Variants of a minibinder against SecB

A glycine sits in one of the strands of the bacterial protein-export chaperone SecB. With no side chain of its own, it leaves room among the nearby leucine and valine residues, and the starting design, a 77-residue helical minibinder, lays a tryptophan over it.

Target sequence: MKFKEFALLKLNFDLNDDFKVEDTDTNIEMTPEITMSHQFIEEKKQLVVVLGLRQLTGNIPYRFEIKAGSLFQFANIPEENILKQLATINCPAIIFPYVRETIADLTRRAGFPPLHLDPINFIQLAKEREIQQKKKVGESEKIAE

Starting binder: SNRIARNMRRRLRRLKRAGKLTAKVMKALIVEFDNEVEAEAGQMTEEEKEENARLRAYMQWMNILIQAEEAEAAAAQ

Computed backbone of the complex, before any changes:
């Protein structure tokens, strides 16, 4: 597997006009929303992965939304379970540090202390999302019956 | 001067502004782009090949994002 392409697809950063200094003396909350999408293109043996991070709420001095695209080239088509792990764990983990650095740089250039996002456990995140997806499918089947 | 990439970027912008850039349309444009690139592959410089590869990746990223947006819109109805 080779990491062939990377680009920032969306990059929004704004000051938060509603920021309350007295509410944040010790309680700055940073819980960005994470989105992940992928597609495997068999005829080209390519995996496309998009990682999104956004912080659009909370009492922090700014708001941001970042979407990063990546393309991975394979010599051979991976076994389906391996491909799923690469798409939901390894590849997001490979591109996340680029998003982390972008946010740190933006916050520093905006005149704030640089924000260094905590590491993300993509193994745990993938497990949680698989559980959530199974619940949605089960609920849809019950409603349709 | 990469005419294939310039023409495709212009088409993508026009369709996006008109609100007509759906996942179905994007998939068809990707096939059309691949065919145009293949037809002129022997006459491309390395720089043109690299630009076309980057645009091809960008079109796939857009397609995934558009698919996600359409799925969200369908779920909200």
């Amino acid at each position: 597997m080779k990491f062939k392409e990377f680009a920032l697809l969306k990059l929004n950063f704004d000051l938060n006009d509603d920021f309350k200094v007295e509410d944040t003396d010790t309680n700055i909350e940073m819980t960005p929303e994470i989105t992940m999408s992928h597609q495997f293109i068999e005829e080209k043996k390519q995996l496309v992965v998009v990682l999104g991070l956004r912080q659009l709420t909370g009492n922090i001095p700014y708001r941001f939304e970042i979407k990063a695209g990546s393309l991975f080239q394979f010599a051979n088509i991976p076994e389906e379970n391996i491909l799923k792990q690469l798409a939901t764990i390894n590849c997001p983990a490979i591109i996340f540090p680029y998003v982390r650095e972008t946010i740190a740089d933006l916050t520093r250039r905006a005149g704030f202390p640089p924000l260094h996002l905590d590491p993300i456990n993509f193994i745990q995140l993938a497990k949680e999302r698989e559980i959530q997806q199974k619940k949605k499918v089960g609920e849809s089947e019950k409603i349709a019956e | 001067s990469n005419r294939i990439a310039r023409n495709m970027r212009r088409r993508l912008r026009r369709l996006k502004r008109a609100g007509k850039l759906t996942a179905k349309v994007m998939k068809a444009l990707i096939v059309e782009f691949d065919n145009e690139v293949e037809a002129e592959a022997g006459q491309m410089t390395e720089e043109e090949k690299e630009e076309n590869a980057r645009l091809r990746a960008y079109m796939q990223w857009m397609n995934i994002l558009i698919q996600a947006e359409e799925a969200e819109a369908a779920a909200a109805q």

The binder's third helix lies across the target's strands and also reaches K44, in a target helix. All structures and outcomes here are computed predictions, untested by experiment. Each variant is compared with the parent, meaning the best design so far.

Problem. Binder E38, in the second helix, has no steady contact with the target. Does E38K leave the predicted affinity intact?

Solution. Yes, it is about the same, and the parent stays. The lysine makes no steady contact either, so the reversed charge is probably too remote to matter.

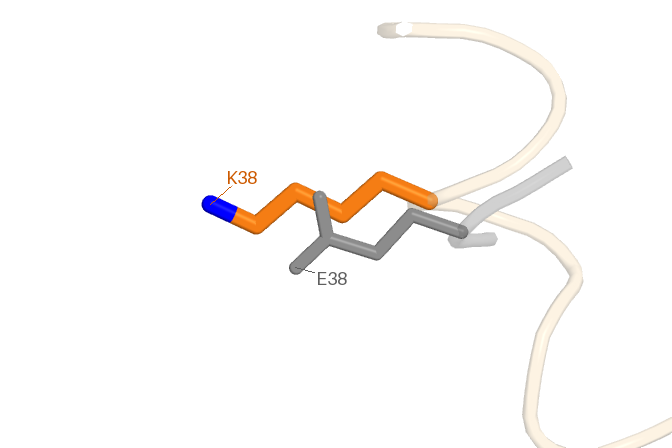
E38K, with the old side chain gray and the new one orange; target residues, blue in close-ups, are too distant to appear here. Throughout, dashed lines are the polar contacts of just the one model drawn; the text goes by what most predictions agree on, which may be fewer bonds.

Problem. Binder A57, in the third helix, rests against target E5. Would A57S make predicted binding worse or better?

Solution. Neither, so alanine stays. Serine has no steady contact, and the pose shifts. Binder L65, A68 and E69 gain contacts with target L9, V50 and K10, while binder R56, Y58 and Q60 leave target K44, L9 and I41. These changes may cancel out.

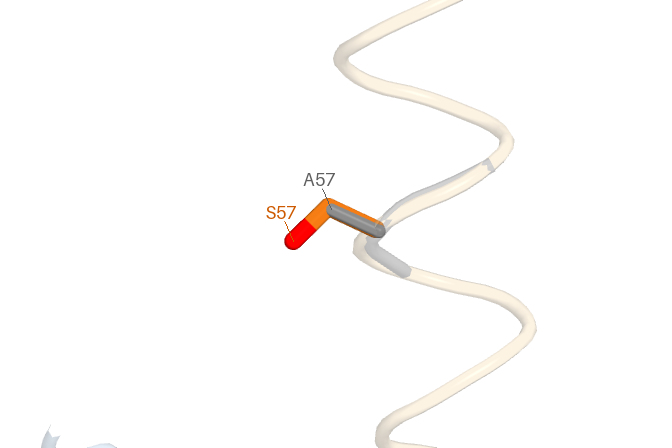
A57S, with the old binder laid onto the new pose and no target residue near enough to draw.

Problem. Methionine would put a longer side chain beside target E5. Is predicted binding preserved, improved or reduced following A57M?

Solution. Reduced. The binder can no longer be placed with confidence, which suggests that there is too little room for methionine.

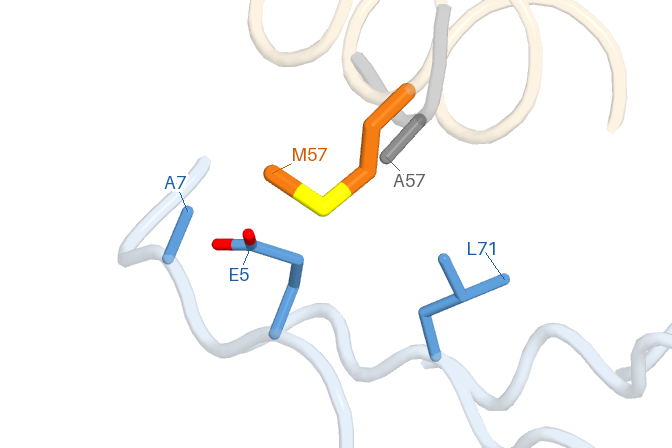
A57M with target E5, A7 and L71.

Problem. Binder Y58 lies against target L9. Does Y58F leave the modelled affinity intact?

Solution. No, it drops sharply, and no reliable pose emerges. Only a hydroxyl is removed, and the contact with L9 does not explain so large a loss.

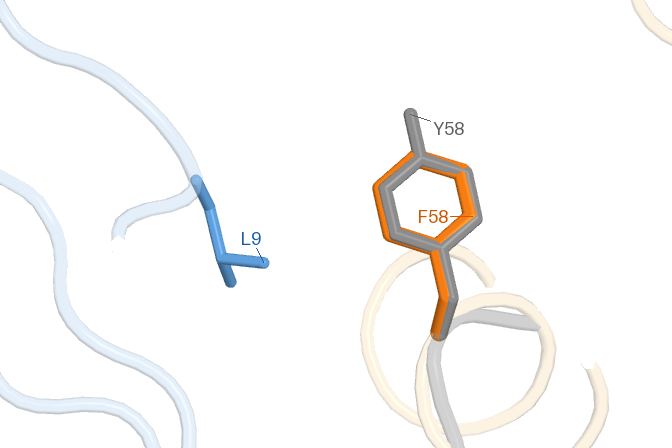
Y58F laid onto the parent's pose, with target L9.

Problem. A57G removes the binder's methyl group that touches target E5. Would it make predicted binding worse or better?

Solution. Much worse, and the binder's placement becomes uncertain. Glycine offers little packing and makes a backbone more flexible, so it may loosen the third helix.

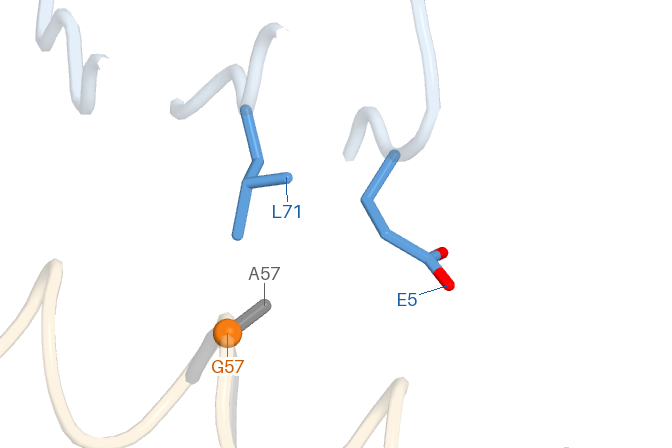
A57G laid onto the parent's pose, with target E5 and L71.

Problem. Binder W61 covers target E5, F6, A7, L9, V48, V50, G69 and S70, and hydrogen-bonds to the S70 backbone. Is predicted binding preserved, improved or reduced following W61R?

Solution. Greatly reduced, with no dependable pose. A flexible, charged arginine is probably a poor substitute for a flat ring on the largely nonpolar patch around G69.

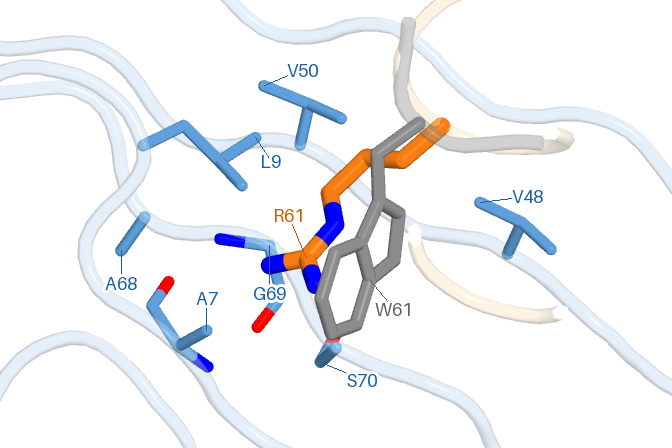
W61R laid onto the parent's pose, with target A7, L9, V48, V50, G69 and S70.

Problem. Binder R56 touches target K44, which is also positively charged. Does R56F leave the predicted affinity unchanged?

Solution. No, it increases, and this variant becomes the parent. F56 lies against target I41 and K44. Elsewhere, binder D34 gains a salt bridge to K44, and binder I64 and L65 reach target V50 and L9. Relief of the repulsion with K44 is the likely benefit.

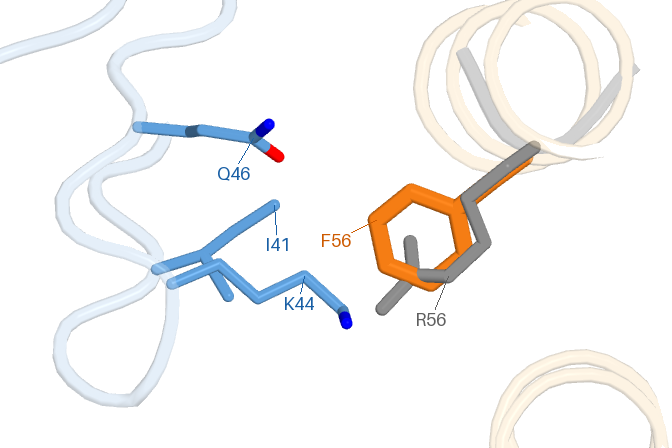
R56F with target I41, K44 and Q46.

Problem. The new parent still has A57 beside target E5. Would A57D make predicted binding worse or better?

Solution. Much worse, and the pose is no longer trustworthy. Aspartate probably repels E5, and its low preference for helices may add to the cost.

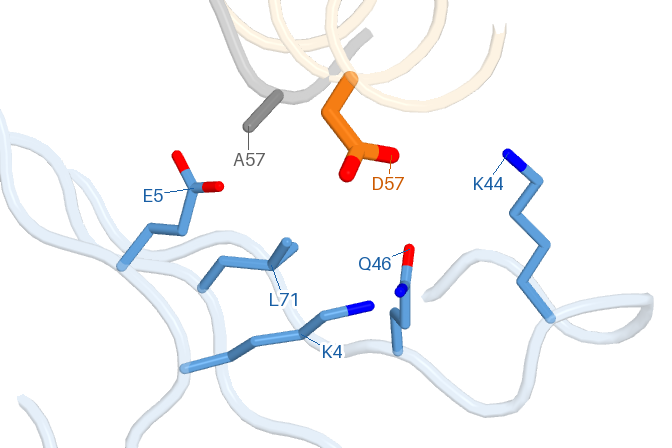
A57D with target K4, E5, K44, Q46 and L71.

Problem. Binder A68, farther along the third helix, has no lasting contact with the target. Is predicted binding preserved, improved or reduced following A68E?

Solution. Greatly improved, and the mutation is carried forward. E68 rests on target S37, hydrogen-bonds to it and forms a salt bridge with target K67. Reaching these polar partners apparently outweighs the lost contacts of binder W61 with target V50 and binder I64 with target Q39.

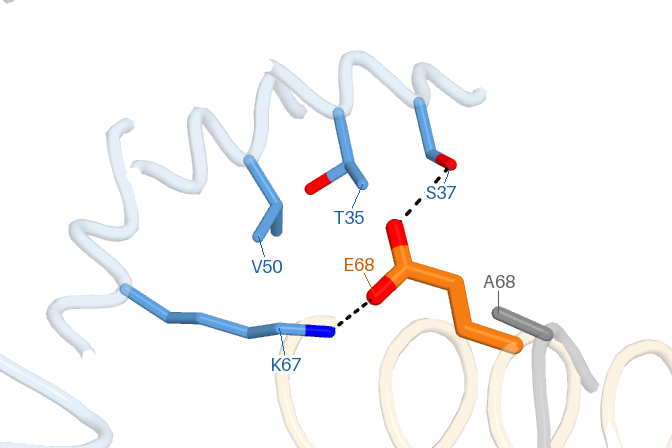
A68E with target T35, S37, V50 and K67.

Problem. Binder E68 now engages target S37 and K67. Does E68T leave the computed affinity intact?

Solution. No, it drops. Threonine only grazes S37, and the salt bridge to K67 disappears, as does one between binder E72 and target R54. A short, neutral side chain seems unable to replace glutamate's reach and charge.

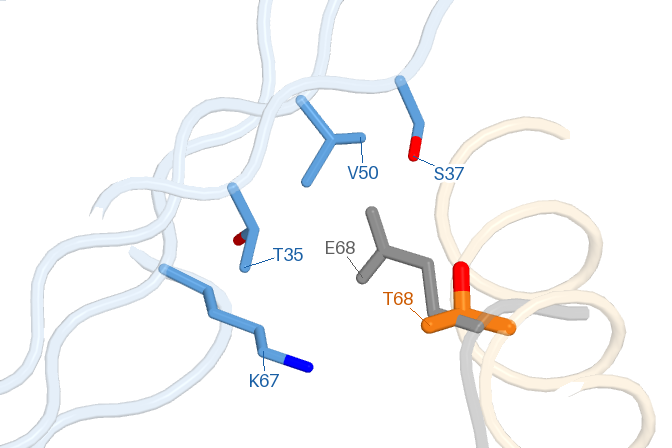
E68T with target T35, S37, V50 and K67.

Problem. In the current parent, binder A57 just brushes target E5 and L71. Would A57T make predicted binding worse or better?

Solution. Better, so T57 joins F56 and E68 in the parent. Threonine settles against L71, although binder Q60 loses touch with target V48. It probably fills a small gap without adding a charge or much bulk.

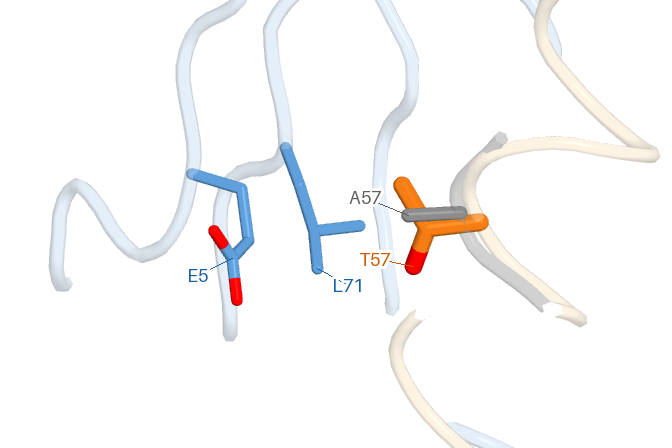
A57T with target E5 and L71.

Problem. Binder W61 now contacts target E5, A7, L9, V48, G69 and S70, and still hydrogen-bonds to the S70 backbone. Is predicted binding preserved, improved or reduced following W61H?

Solution. Reduced. Histidine keeps the hydrogen bond and much of the packing but loses E5 and A7. The breadth of the tryptophan ring therefore seems to matter.

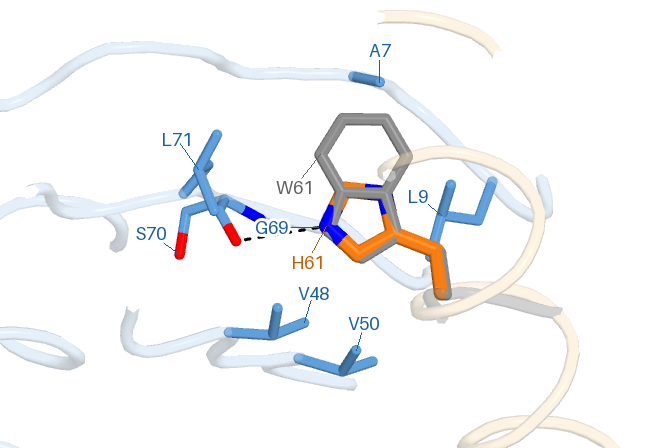
W61H with target A7, L9, V48, V50, G69, S70 and L71.

Problem. E68K reverses the charge of the binder residue paired with target S37 and K67. Does it leave the predicted affinity intact?

Solution. No, it falls steeply. Lysine gives up both partners and lies against target T35. Repulsion from K67 would explain why this appears more costly than neutral threonine.

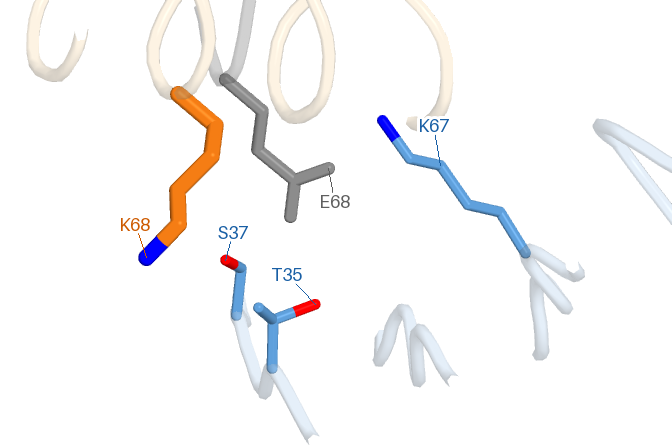
E68K with target T35, S37 and K67.

Problem. Binder R54 makes only glancing contact with target E5. Would R54F make modelled binding worse or better?

Solution. Neither, and the parent keeps arginine. Phenylalanine meets E5 more fully, but a nonpolar ring may gain little from an acidic neighbour.

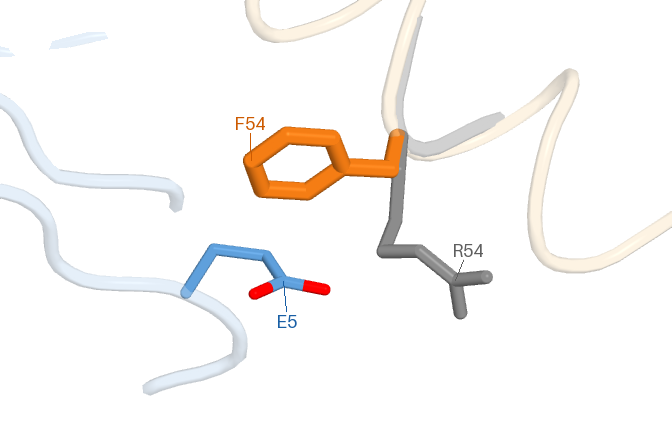
R54F with target E5.

Problem. Binder T57 sits against target L71. Is predicted binding preserved, improved or reduced following T57F?

Solution. Greatly reduced, even though phenylalanine touches both target E5 and L71. The contacts alone do not explain the loss, but together with the methionine result it suggests crowding.

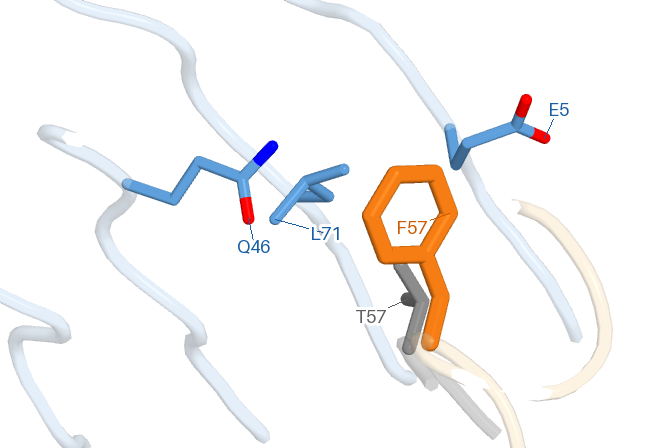
T57F with target E5, Q46 and L71.

Problem. Binder F56 leans on target I41 and K44. Does F56Y leave the predicted affinity intact?

Solution. Yes, it is about the same, and F56 stays. Tyrosine touches the same residues, and its hydroxyl appears to make little difference.

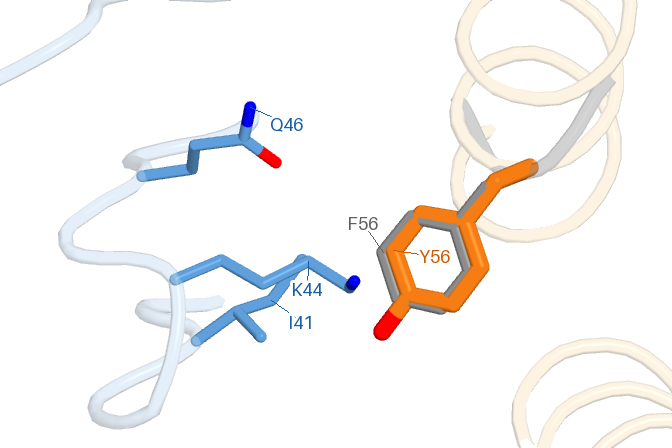
F56Y with target I41, K44 and Q46.

Problem. Binder I64 fits against target H38, V48 and V50. Would I64W make predicted binding worse or better?

Solution. Much worse, with no convincing placement of the binder. Tryptophan is probably too large for the space between the helix and the strands.

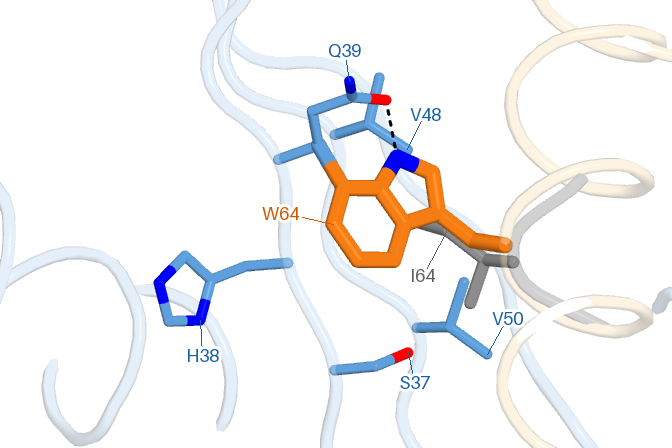
I64W with target S37, H38, Q39, V48 and V50.

Problem. F56A removes the binder's ring that contacts target I41 and K44. Is predicted binding preserved, improved or reduced?

Solution. Preserved, and the parent is unchanged. Alanine scarcely reaches K44 yet does about as well. This suggests that R56F helps mainly by removing arginine, with little owed to the ring.

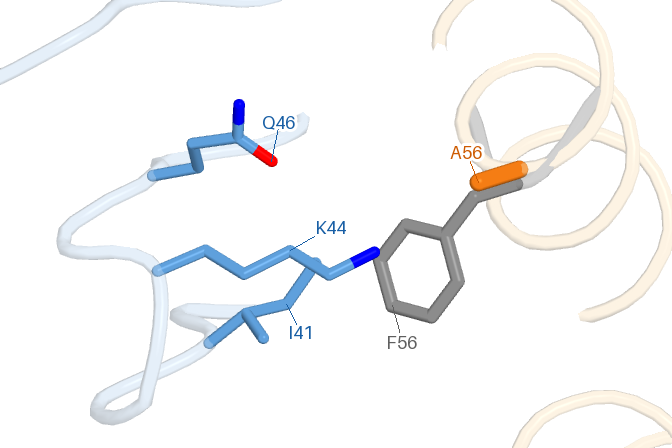
F56A with target I41, K44 and Q46.

The best design carries R56F, A57T and A68E. It is predicted to bind far better than the start, and its interface is modelled with confidence.

Final binder: SNRIARNMRRRLRRLKRAGKLTAKVMKALIVEFDNEVEAEAGQMTEEEKEENARLFTYMQWMNILIQEEEAEAAAAQ

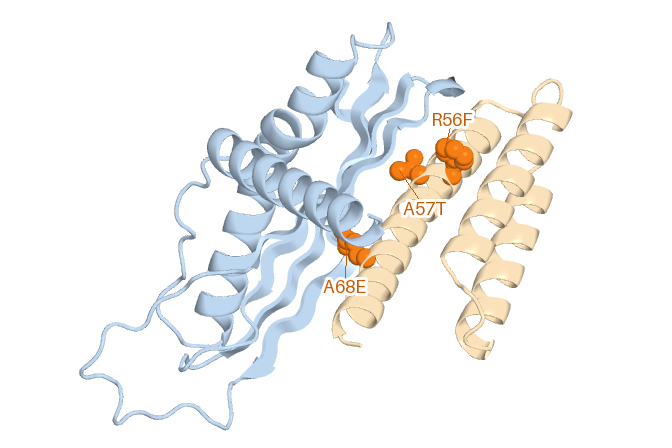
The final complex, with the target pale blue, the binder pale orange and the side chains that differ from the start as orange spheres.

The predictions favor a helix laid across SecB's strands, with a nonpolar centre and acidic residues toward one end. At the centre, binder position 61 does best as tryptophan, covering target G69 and hydrogen-bonding to the S70 backbone; histidine is poorer and arginine far poorer. Binder position 64 suits isoleucine, against target V48 and V50, far better than bulky tryptophan. Binder Q60 and L65 add packing but are not varied here. At binder position 68, glutamate is favored for pairing with target S37 and K67, while nearby binder E72 pairs with target R54.

Binder position 57 favors a small, uncharged side chain, with threonine against target L71 the best of those tried; glycine, aspartate and large residues all fare badly. Position 56 accepts phenylalanine, tyrosine or alanine, whereas position 58 favors keeping tyrosine, for reasons the contacts leave unclear. The predictions also argue against positive charge at binder positions 56 and 68, where it faces the target's K44 and K67.